# Mutating a minibinder against the TrpR-like protein YerC/YecD

The target is the TrpR-like protein YerC/YecD.

Target sequence: MNSKLKDAHMDELFEGVLSLTSVEECYNFFEDLCTITELRAMAQRFQVAKMLDEGQIYSDIVKETGASTATISRVNKCLIYGTDGYRMVLDRAKGKA

Starting binder sequence: SKREDRLLEEVKAYYKEVLKESTKYLRENAEDADELLDNIINDEIAKLFKFSDDNALSYSAKEKAQQAFVKAMFALMDVVDELNQ

The two are predicted to dock like this:
């Protein structure tokens, strides 16, 4: 674990996230925790990551998501060179489908 | 195609110059580098979309041109990350 964010309070937050057992519970918790703007931005970044993983080009991703190209590029860099967090979640989602 | 291969070499050469010039610009304006980088990325992709449309590039050529763009922009992101340390 090399995260610069590692500390006991961050661990407590993630243990809380791990206790969620449904999409409904995720809505309830994250709507309390986040602003609507923050949550929509996170959902947009996840949609961008998903489309990049599918091999879609930037112009198509802009049309579908409305994300700025700067956002798409930053997500792309994380997908390729990050901590594999996007990769891990996207791979698990494909396995359940 | 030979036409698209030549155009792609032009795009690659262009992004080498963009990388060189933008690196200098970002280092000279380090206090605003995050905002300036966002502007560069958005402006340069708009130019690439127009170039692709003007030249009626195939989907394969668009993908290759995007790869050249991405390579340059990733390098600029590394520059900004360094400046923020």
């Amino acid at each position: 674990m090399n995260s610069k964010l590692k500390d006991a309070h961050m661990d407590e937050l993630f243990e809380g996230v791990l206790s969620l057992t449904s999409v409904e519970e995720c809505y309830n918790f994250f709507e309390d925790l986040c602003t609507i703007t923050e949550l929509r931005a996170m959902a947009q970044r996840f949609q961008v990551a998903k489309m990049l993983d599918e091999g879609q080009i930037y112009s198509d991703i802009v049309k579908e998501t409305g994300a700025s190209t700067a956002t798409i590029s930053r997500v792309n860099k994380c997908l390729i060179y990050g901590t594999d967090g996007y990769r891990m979640v996207l791979d698990r989602a494909k396995g359940k489908a | 195609s030979k036409r698209e291969d030549r155009l792609l070499e032009e795009v690659k050469a262009y992004y080498k110059e963009v990388l060189k010039e933008s690196t200098k610009y970002l280092r000279e304006n380090a206090e605003d580098a995050d905002e300036l980088l966002d502007n560069i990325i958005n402006d340069e992709i708009a130019k690439l979309f127009k170039f692709s449309d003007d030249n009626a590039l195939s989907y394969s050529a668009k993908e290759k041109a995007q790869q050249a763009f991405v390579k340059a922009m990733f390098a600029l992101m590394d520059v900004v990350d360094e400046l923020n340390q």

Every structure and outcome described here is a computed prediction, and none comes from a binding measurement.

## 1. D43E, E63Q and V70I

D43E, E63Q and V70I leave predicted affinity about the same, so the starting design remains the reference, the best design so far. Binder position 43 has no stable target contact with either acid. Glu63 rests against target Ile57, whereas Gln63 only brushes it and Gly55. At binder position 70, valine and the larger isoleucine both lie against target Tyr58.

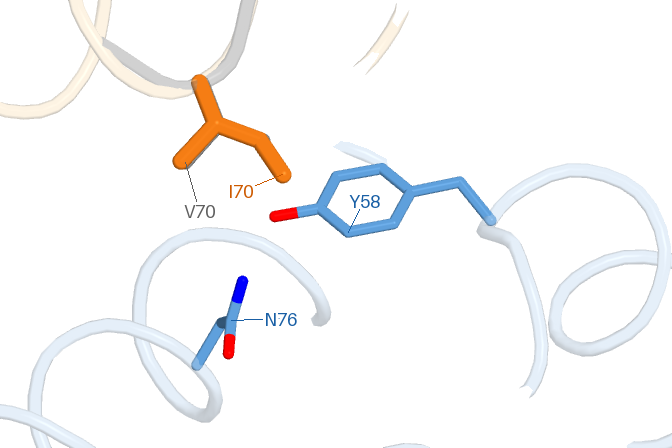
V70I, with the old side chain in gray, the new one in orange, and target Tyr58 and Asn76 in blue. These views use one predicted model apiece and draw its polar contacts as dashes; only those that persist from model to model count as bonds in the text.

## 2. I41F, Q66V and F74H

Together, I41F, Q66V and F74H are predicted to weaken binding and are dropped. In the reference, binder Ile41 sits against target Thr69, Ala70 and Ser73, binder Gln66 hydrogen-bonds to the backbone of target Tyr58, and binder Phe74 covers target Asn76, Lys77, Ile80 and Tyr81. The variant cannot be placed reliably. Valine has no amide for that hydrogen bond, and histidine is smaller and more polar than phenylalanine, but any of the mutations could be responsible.

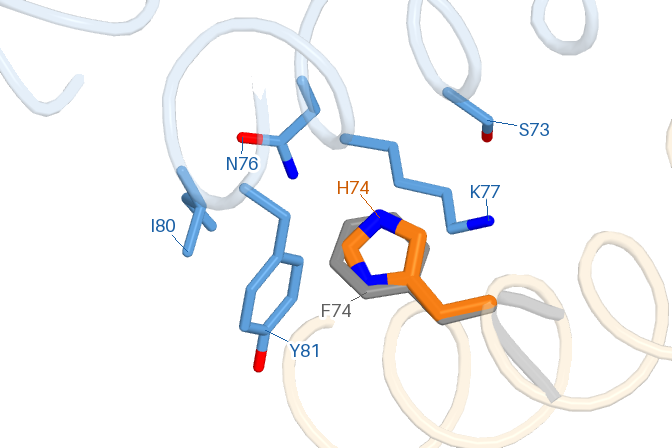
F74H laid onto the reference pose, with target Ser73, Asn76, Lys77, Ile80 and Tyr81.

## 3. A72V

A72V scores about level with the reference and is not kept. The position is on binder helix 3, where neither alanine nor valine holds a contact with the target, so the extra bulk presumably adds nothing to the interface.

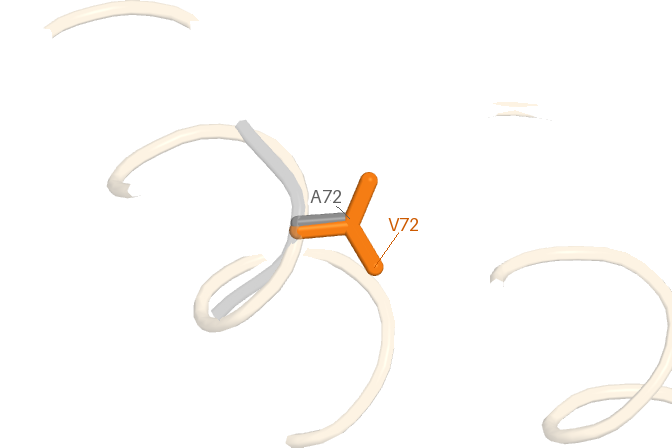
A72V, with no target residue near enough to be drawn.

## 4. E35K, A56E and E63K

With E35K, A56E and E63K, predicted affinity rises, and this variant becomes the reference. Binder positions 35, on helix 2, and 56, in a loop, have no lasting target contact before or after. Binder Lys63 leans on target Ile57, as the glutamate does. The contacts do not explain the gain; the altered charge distribution may contribute.

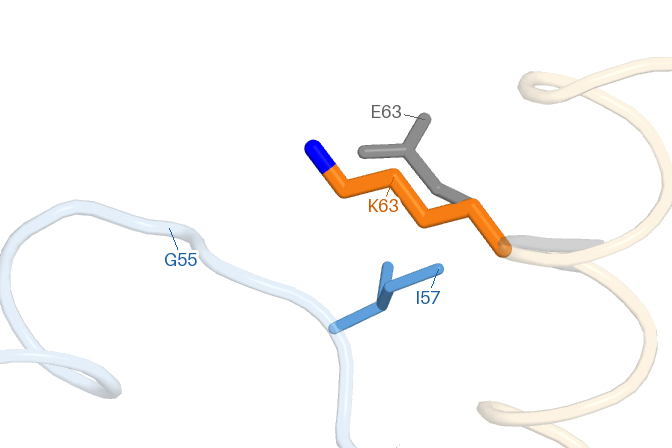
E63K beside target Gly55 and Ile57.

## 5. Q66K, F69Y and F74L

The variant carrying Q66K, F69Y and F74L scores far below the reference and has no dependable binding pose. All three sites are on the contact face of binder helix 3, where Phe69 meets target Tyr58 and Thr69. Tyrosine adds a hydroxyl there, lysine replaces the neutral amide of Gln66, and leucine removes the broad ring of Phe74. Each could plausibly cost something, but their effects cannot be separated.

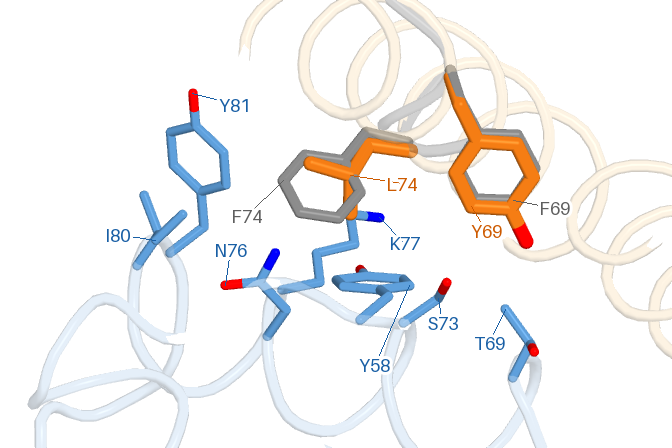
F74L and F69Y laid onto the reference pose, with target residues including Tyr58, Thr69, Ile80 and Tyr81.

## 6. K63L

Predicted affinity falls with K63L alone, so Lys63 stays. The lysine lies along target Ile57, while leucine only grazes it. A hydrophobic residue looks a natural partner for isoleucine, but reach or polarity may matter more here. Glutamine also loosens this contact in variant 1 without an evident penalty, so packing is probably only part of the explanation.

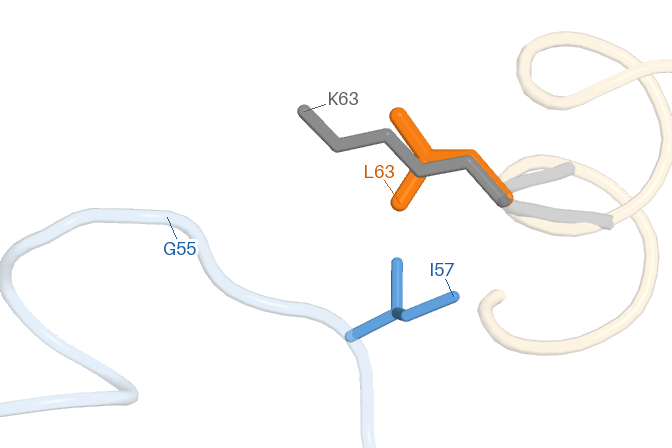
K63L beside target Gly55 and Ile57.

## 7. M77Q

M77Q is predicted to weaken binding and is discarded. Binder Met77 nestles against target Ser73, Arg74 and Lys77, and with glutamine the pose becomes uncertain. The two side chains are similar in length, which suggests that the site prefers nonpolar character. Although arginine and lysine have charged tips, their aliphatic stems can make a good surface for methionine.

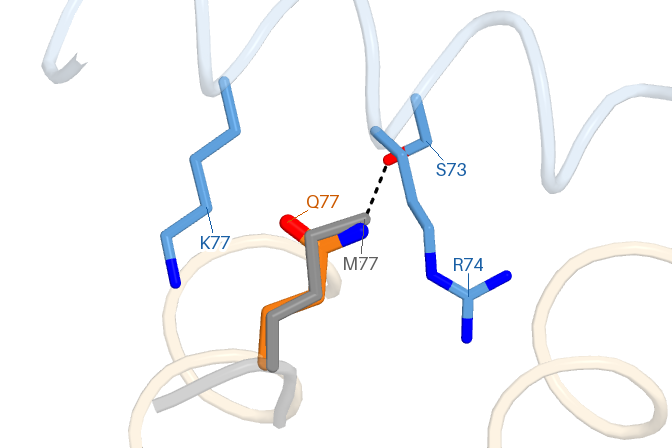
M77Q with target Ser73, Arg74 and Lys77.

## 8. Q66R, V70I and D81I

Combining Q66R, V70I and D81I makes predicted affinity fall sharply, and the reference stands. No trustworthy pose emerges. Arginine may be too bulky where binder Gln66 fits against target Ile57 and Tyr58, and isoleucine cannot keep the salt bridge from binder Asp81 to target Lys77. V70I is tolerated in variant 1, making the other two mutations the likelier causes.

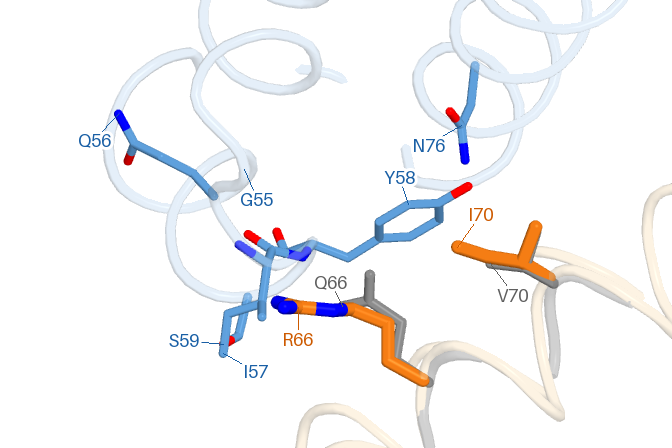
Q66R and V70I laid onto the reference pose, with target residues including Ile57, Tyr58 and Asn76.

## 9. N42D

N42D leaves predicted binding essentially unchanged and is not adopted. Binder Asn42, on helix 2, hydrogen-bonds to the backbone of target Thr69 and Ala70. Aspartate keeps those bonds and adds another to Thr69, while binder Phe69 loses its contact with that threonine. The gain and loss may offset each other.

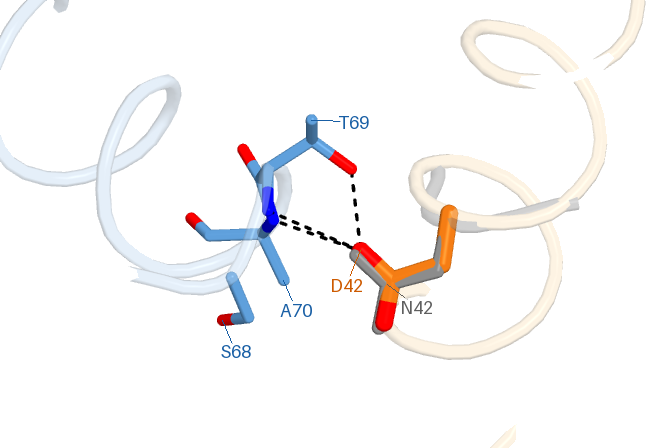
N42D with target Ser68, Thr69 and Ala70.

## 10. D38F, I41Y and F49N

D38F, I41Y and F49N are predicted to weaken binding greatly, and none is kept. All lie on binder helix 2, and the variant has no reliable placement. D38F removes the acid that pairs with target Arg74, I41Y introduces a large ring near target Thr69, Ala70 and Ser73, and F49N takes away the ring lying against target Tyr58 and Ser59. Lost interactions and crowding could both contribute.

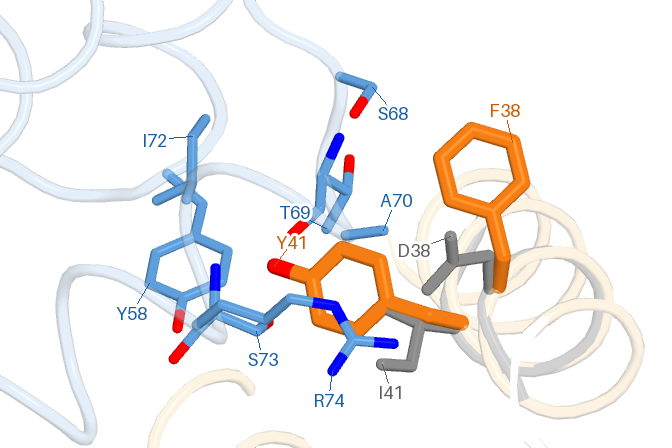
I41Y and D38F laid onto the reference pose, with target residues including Thr69, Ala70, Ser73 and Arg74.

## 11. I41M

I41M is predicted to strengthen binding and gives the new reference. Binder Ile41 touches target Thr69, Ala70 and Ser73, whereas Met41 keeps only Ala70, and binder Asn42 loses its hydrogen bonds to the target backbone. The gain belongs to this mutation, yet the contacts do not account for it. A flexible, unbranched side chain may simply be easier to accommodate in this version of the helix.

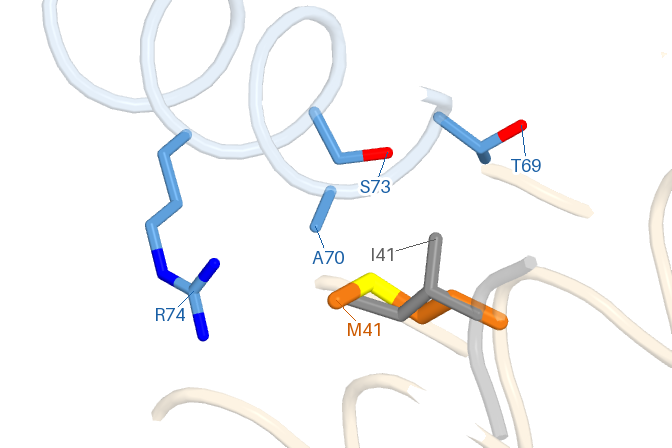
I41M with target Thr69, Ala70, Ser73 and Arg74.

## 12. N42Q, V70S and D78Y

The variant with N42Q, V70S and D78Y scores below the reference and is set aside. Binder Gln42 hydrogen-bonds to target Thr69, which Asn42 now scarcely reaches, and binder Ser70 trades valine's packing against target Tyr58 for a hydrogen bond. Binder Tyr78 rests on target Lys77 in place of the Asp78 salt bridge. The new hydrogen bonds apparently do not repay the lost nonpolar contact and charge pairing.

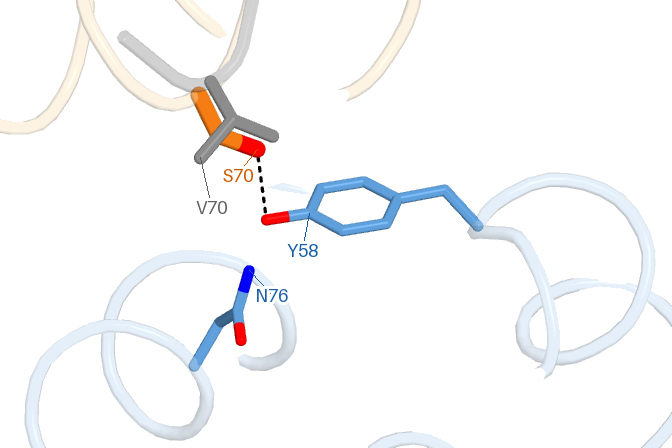
V70S with target Tyr58 and Asn76.

## 13. N42D, I45G and V70I

With N42D, I45G and V70I, predicted affinity rises sharply, and all three pass into the reference. Binder Asp42 restores the hydrogen bonds to the backbone of target Thr69 and Ala70 and makes a further bond to Thr69. Binder Ile45 presses on that threonine, whereas Gly45 hardly meets it. Binder Ile70 keeps the contact with target Tyr58.

Elsewhere, binder Met41 now reaches target Arg74, and binder Phe49 reaches target Val62. Glycine is usually costly within a helix, but removing the side chain may let helix 2 settle closer. This variant alone cannot assign the credit.

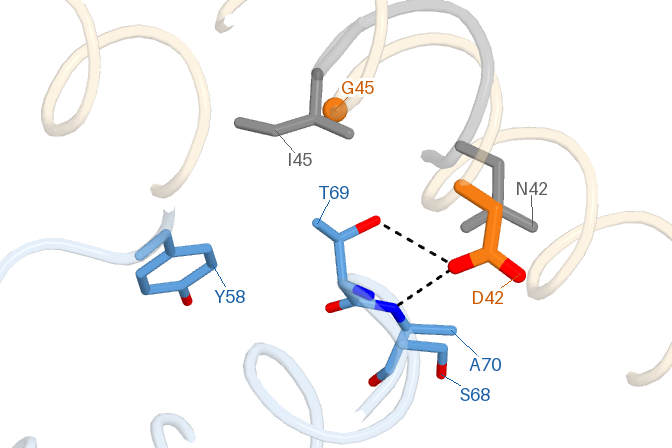
N42D and I45G with target Tyr58, Ser68, Thr69 and Ala70.

## 14. Y59L

Y59L makes no appreciable difference to predicted affinity, so the reference keeps Tyr59. Both side chains, on binder helix 3, lie against target Ile57. Nonpolar surface seems sufficient here, with no evident need for the ring or its hydroxyl.

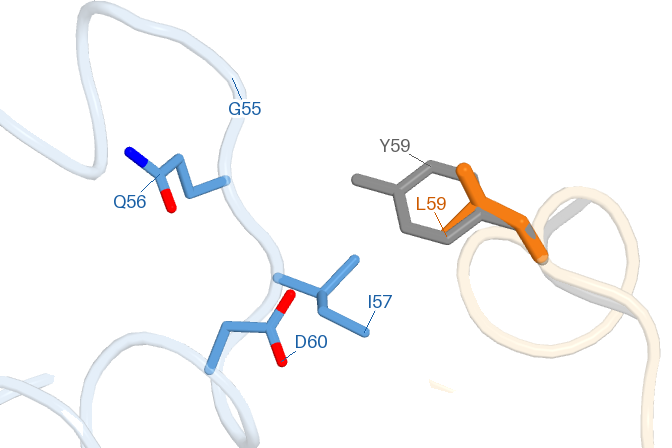
Y59L with target Gly55, Gln56, Ile57 and Asp60.

## 15. D42N, Q66M and D78P

The combination of D42N, Q66M and D78P scores far below the reference, and its pose is unresolved. Methionine cannot reproduce the hydrogen bond from binder Gln66 to the backbone of target Tyr58. Proline removes a salt bridge to target Lys77 and may distort binder helix 3. Asn42 is compatible with earlier references, so it is the least likely cause.

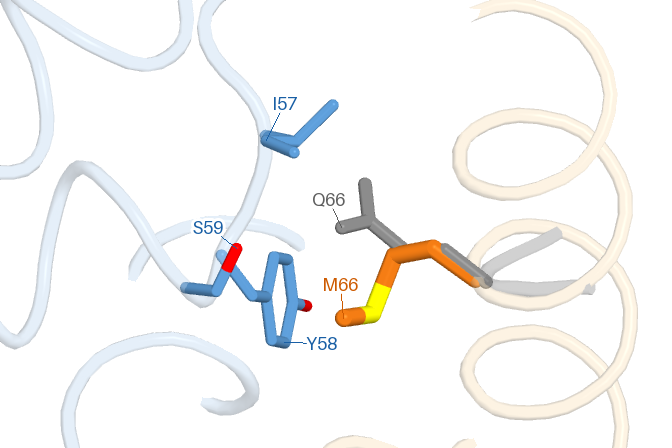
Q66M laid onto the reference pose, with target Ile57, Tyr58 and Ser59.

## 16. D42K

Predicted affinity holds roughly steady with D42K, and Asp42 is retained. Lysine gives up the hydrogen bonds to target Thr69 and Ala70 and instead lies against target Ser68 and Ala70. Tolerance of a charge reversal suggests that those bonds add little net benefit, or that packing can substitute for them.

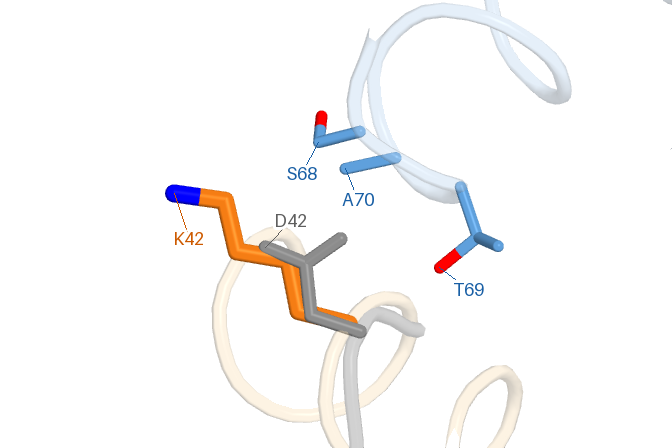
D42K with target Ser68, Thr69 and Ala70.

## 17. M41I, D42N and I70V

M41I, D42N and I70V together score about the same as the reference, which stays. Binder Ile41 touches target Thr69 and Ala70, giving up Met41's contact with target Arg74 and its backbone hydrogen bond to Thr69. Binder Asn42 still bonds to the target backbone, and binder Val70 still meets target Tyr58.

These reversions leave a sequence that differs from variant 4 only by I45G, yet it matches variant 13. The glycine therefore appears to supply most of that large predicted gain.

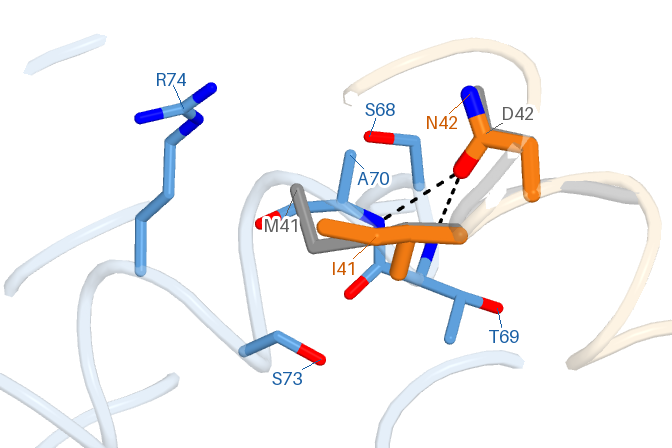
M41I and D42N with target Ser68, Thr69, Ala70, Ser73 and Arg74.

## The best design and what the predictions favor

The best design is variant 13, which carries E35K, I41M, N42D, I45G, A56E, E63K and V70I. It scores far above the starting design, and its interface is predicted with confidence.

Final binder sequence: SKREDRLLEEVKAYYKEVLKESTKYLRENAEDADKLLDNIMDDEGAKLFKFSDDNELSYSAKKKAQQAFIKAMFALMDVVDELNQ

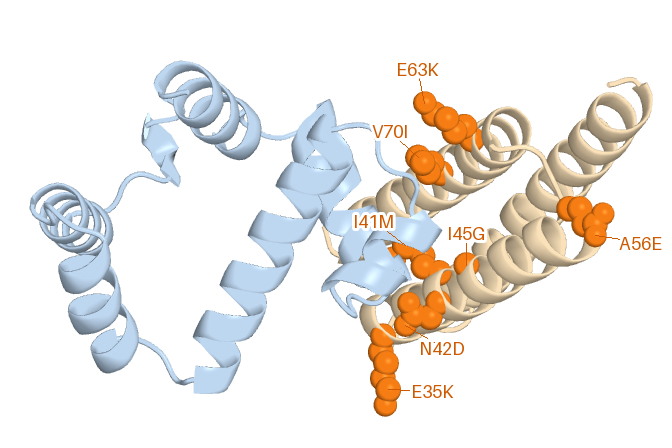
The final complex, with the target in pale blue, the binder in pale orange, and side chains that differ from the start as orange spheres.

On binder helix 2, the predictions favor minimal bulk at position 45, opposite target Thr69, although glycine is the only replacement tried. With it in place, position 41 accepts methionine or isoleucine, and position 42 accepts aspartate, asparagine or lysine. The best design also keeps Asp38 paired with target Arg74, and Phe49 against target Tyr58, Ser59, Val62 and Thr69.

On binder helix 3, they favor nonpolar Met77 over glutamine and Lys63 over leucine, each supported by a single mutation. Position 59 takes tyrosine or leucine against target Ile57, while Phe69 and a valine or isoleucine at 70 meet target Tyr58. They also favor keeping Gln66 for its hydrogen bond to the target backbone, aromatic Phe74 for the patch around target Ile80 and Tyr81, and acidic Asp78 and Asp81 for target Lys77, though these positions are only mutated in combination.

The changes to avoid, judging from the combinations predicted to weaken binding, are replacing binder Gln66 or Phe74, removing the salt-bridging acids, placing aromatic rings at 41, and putting proline into helix 3.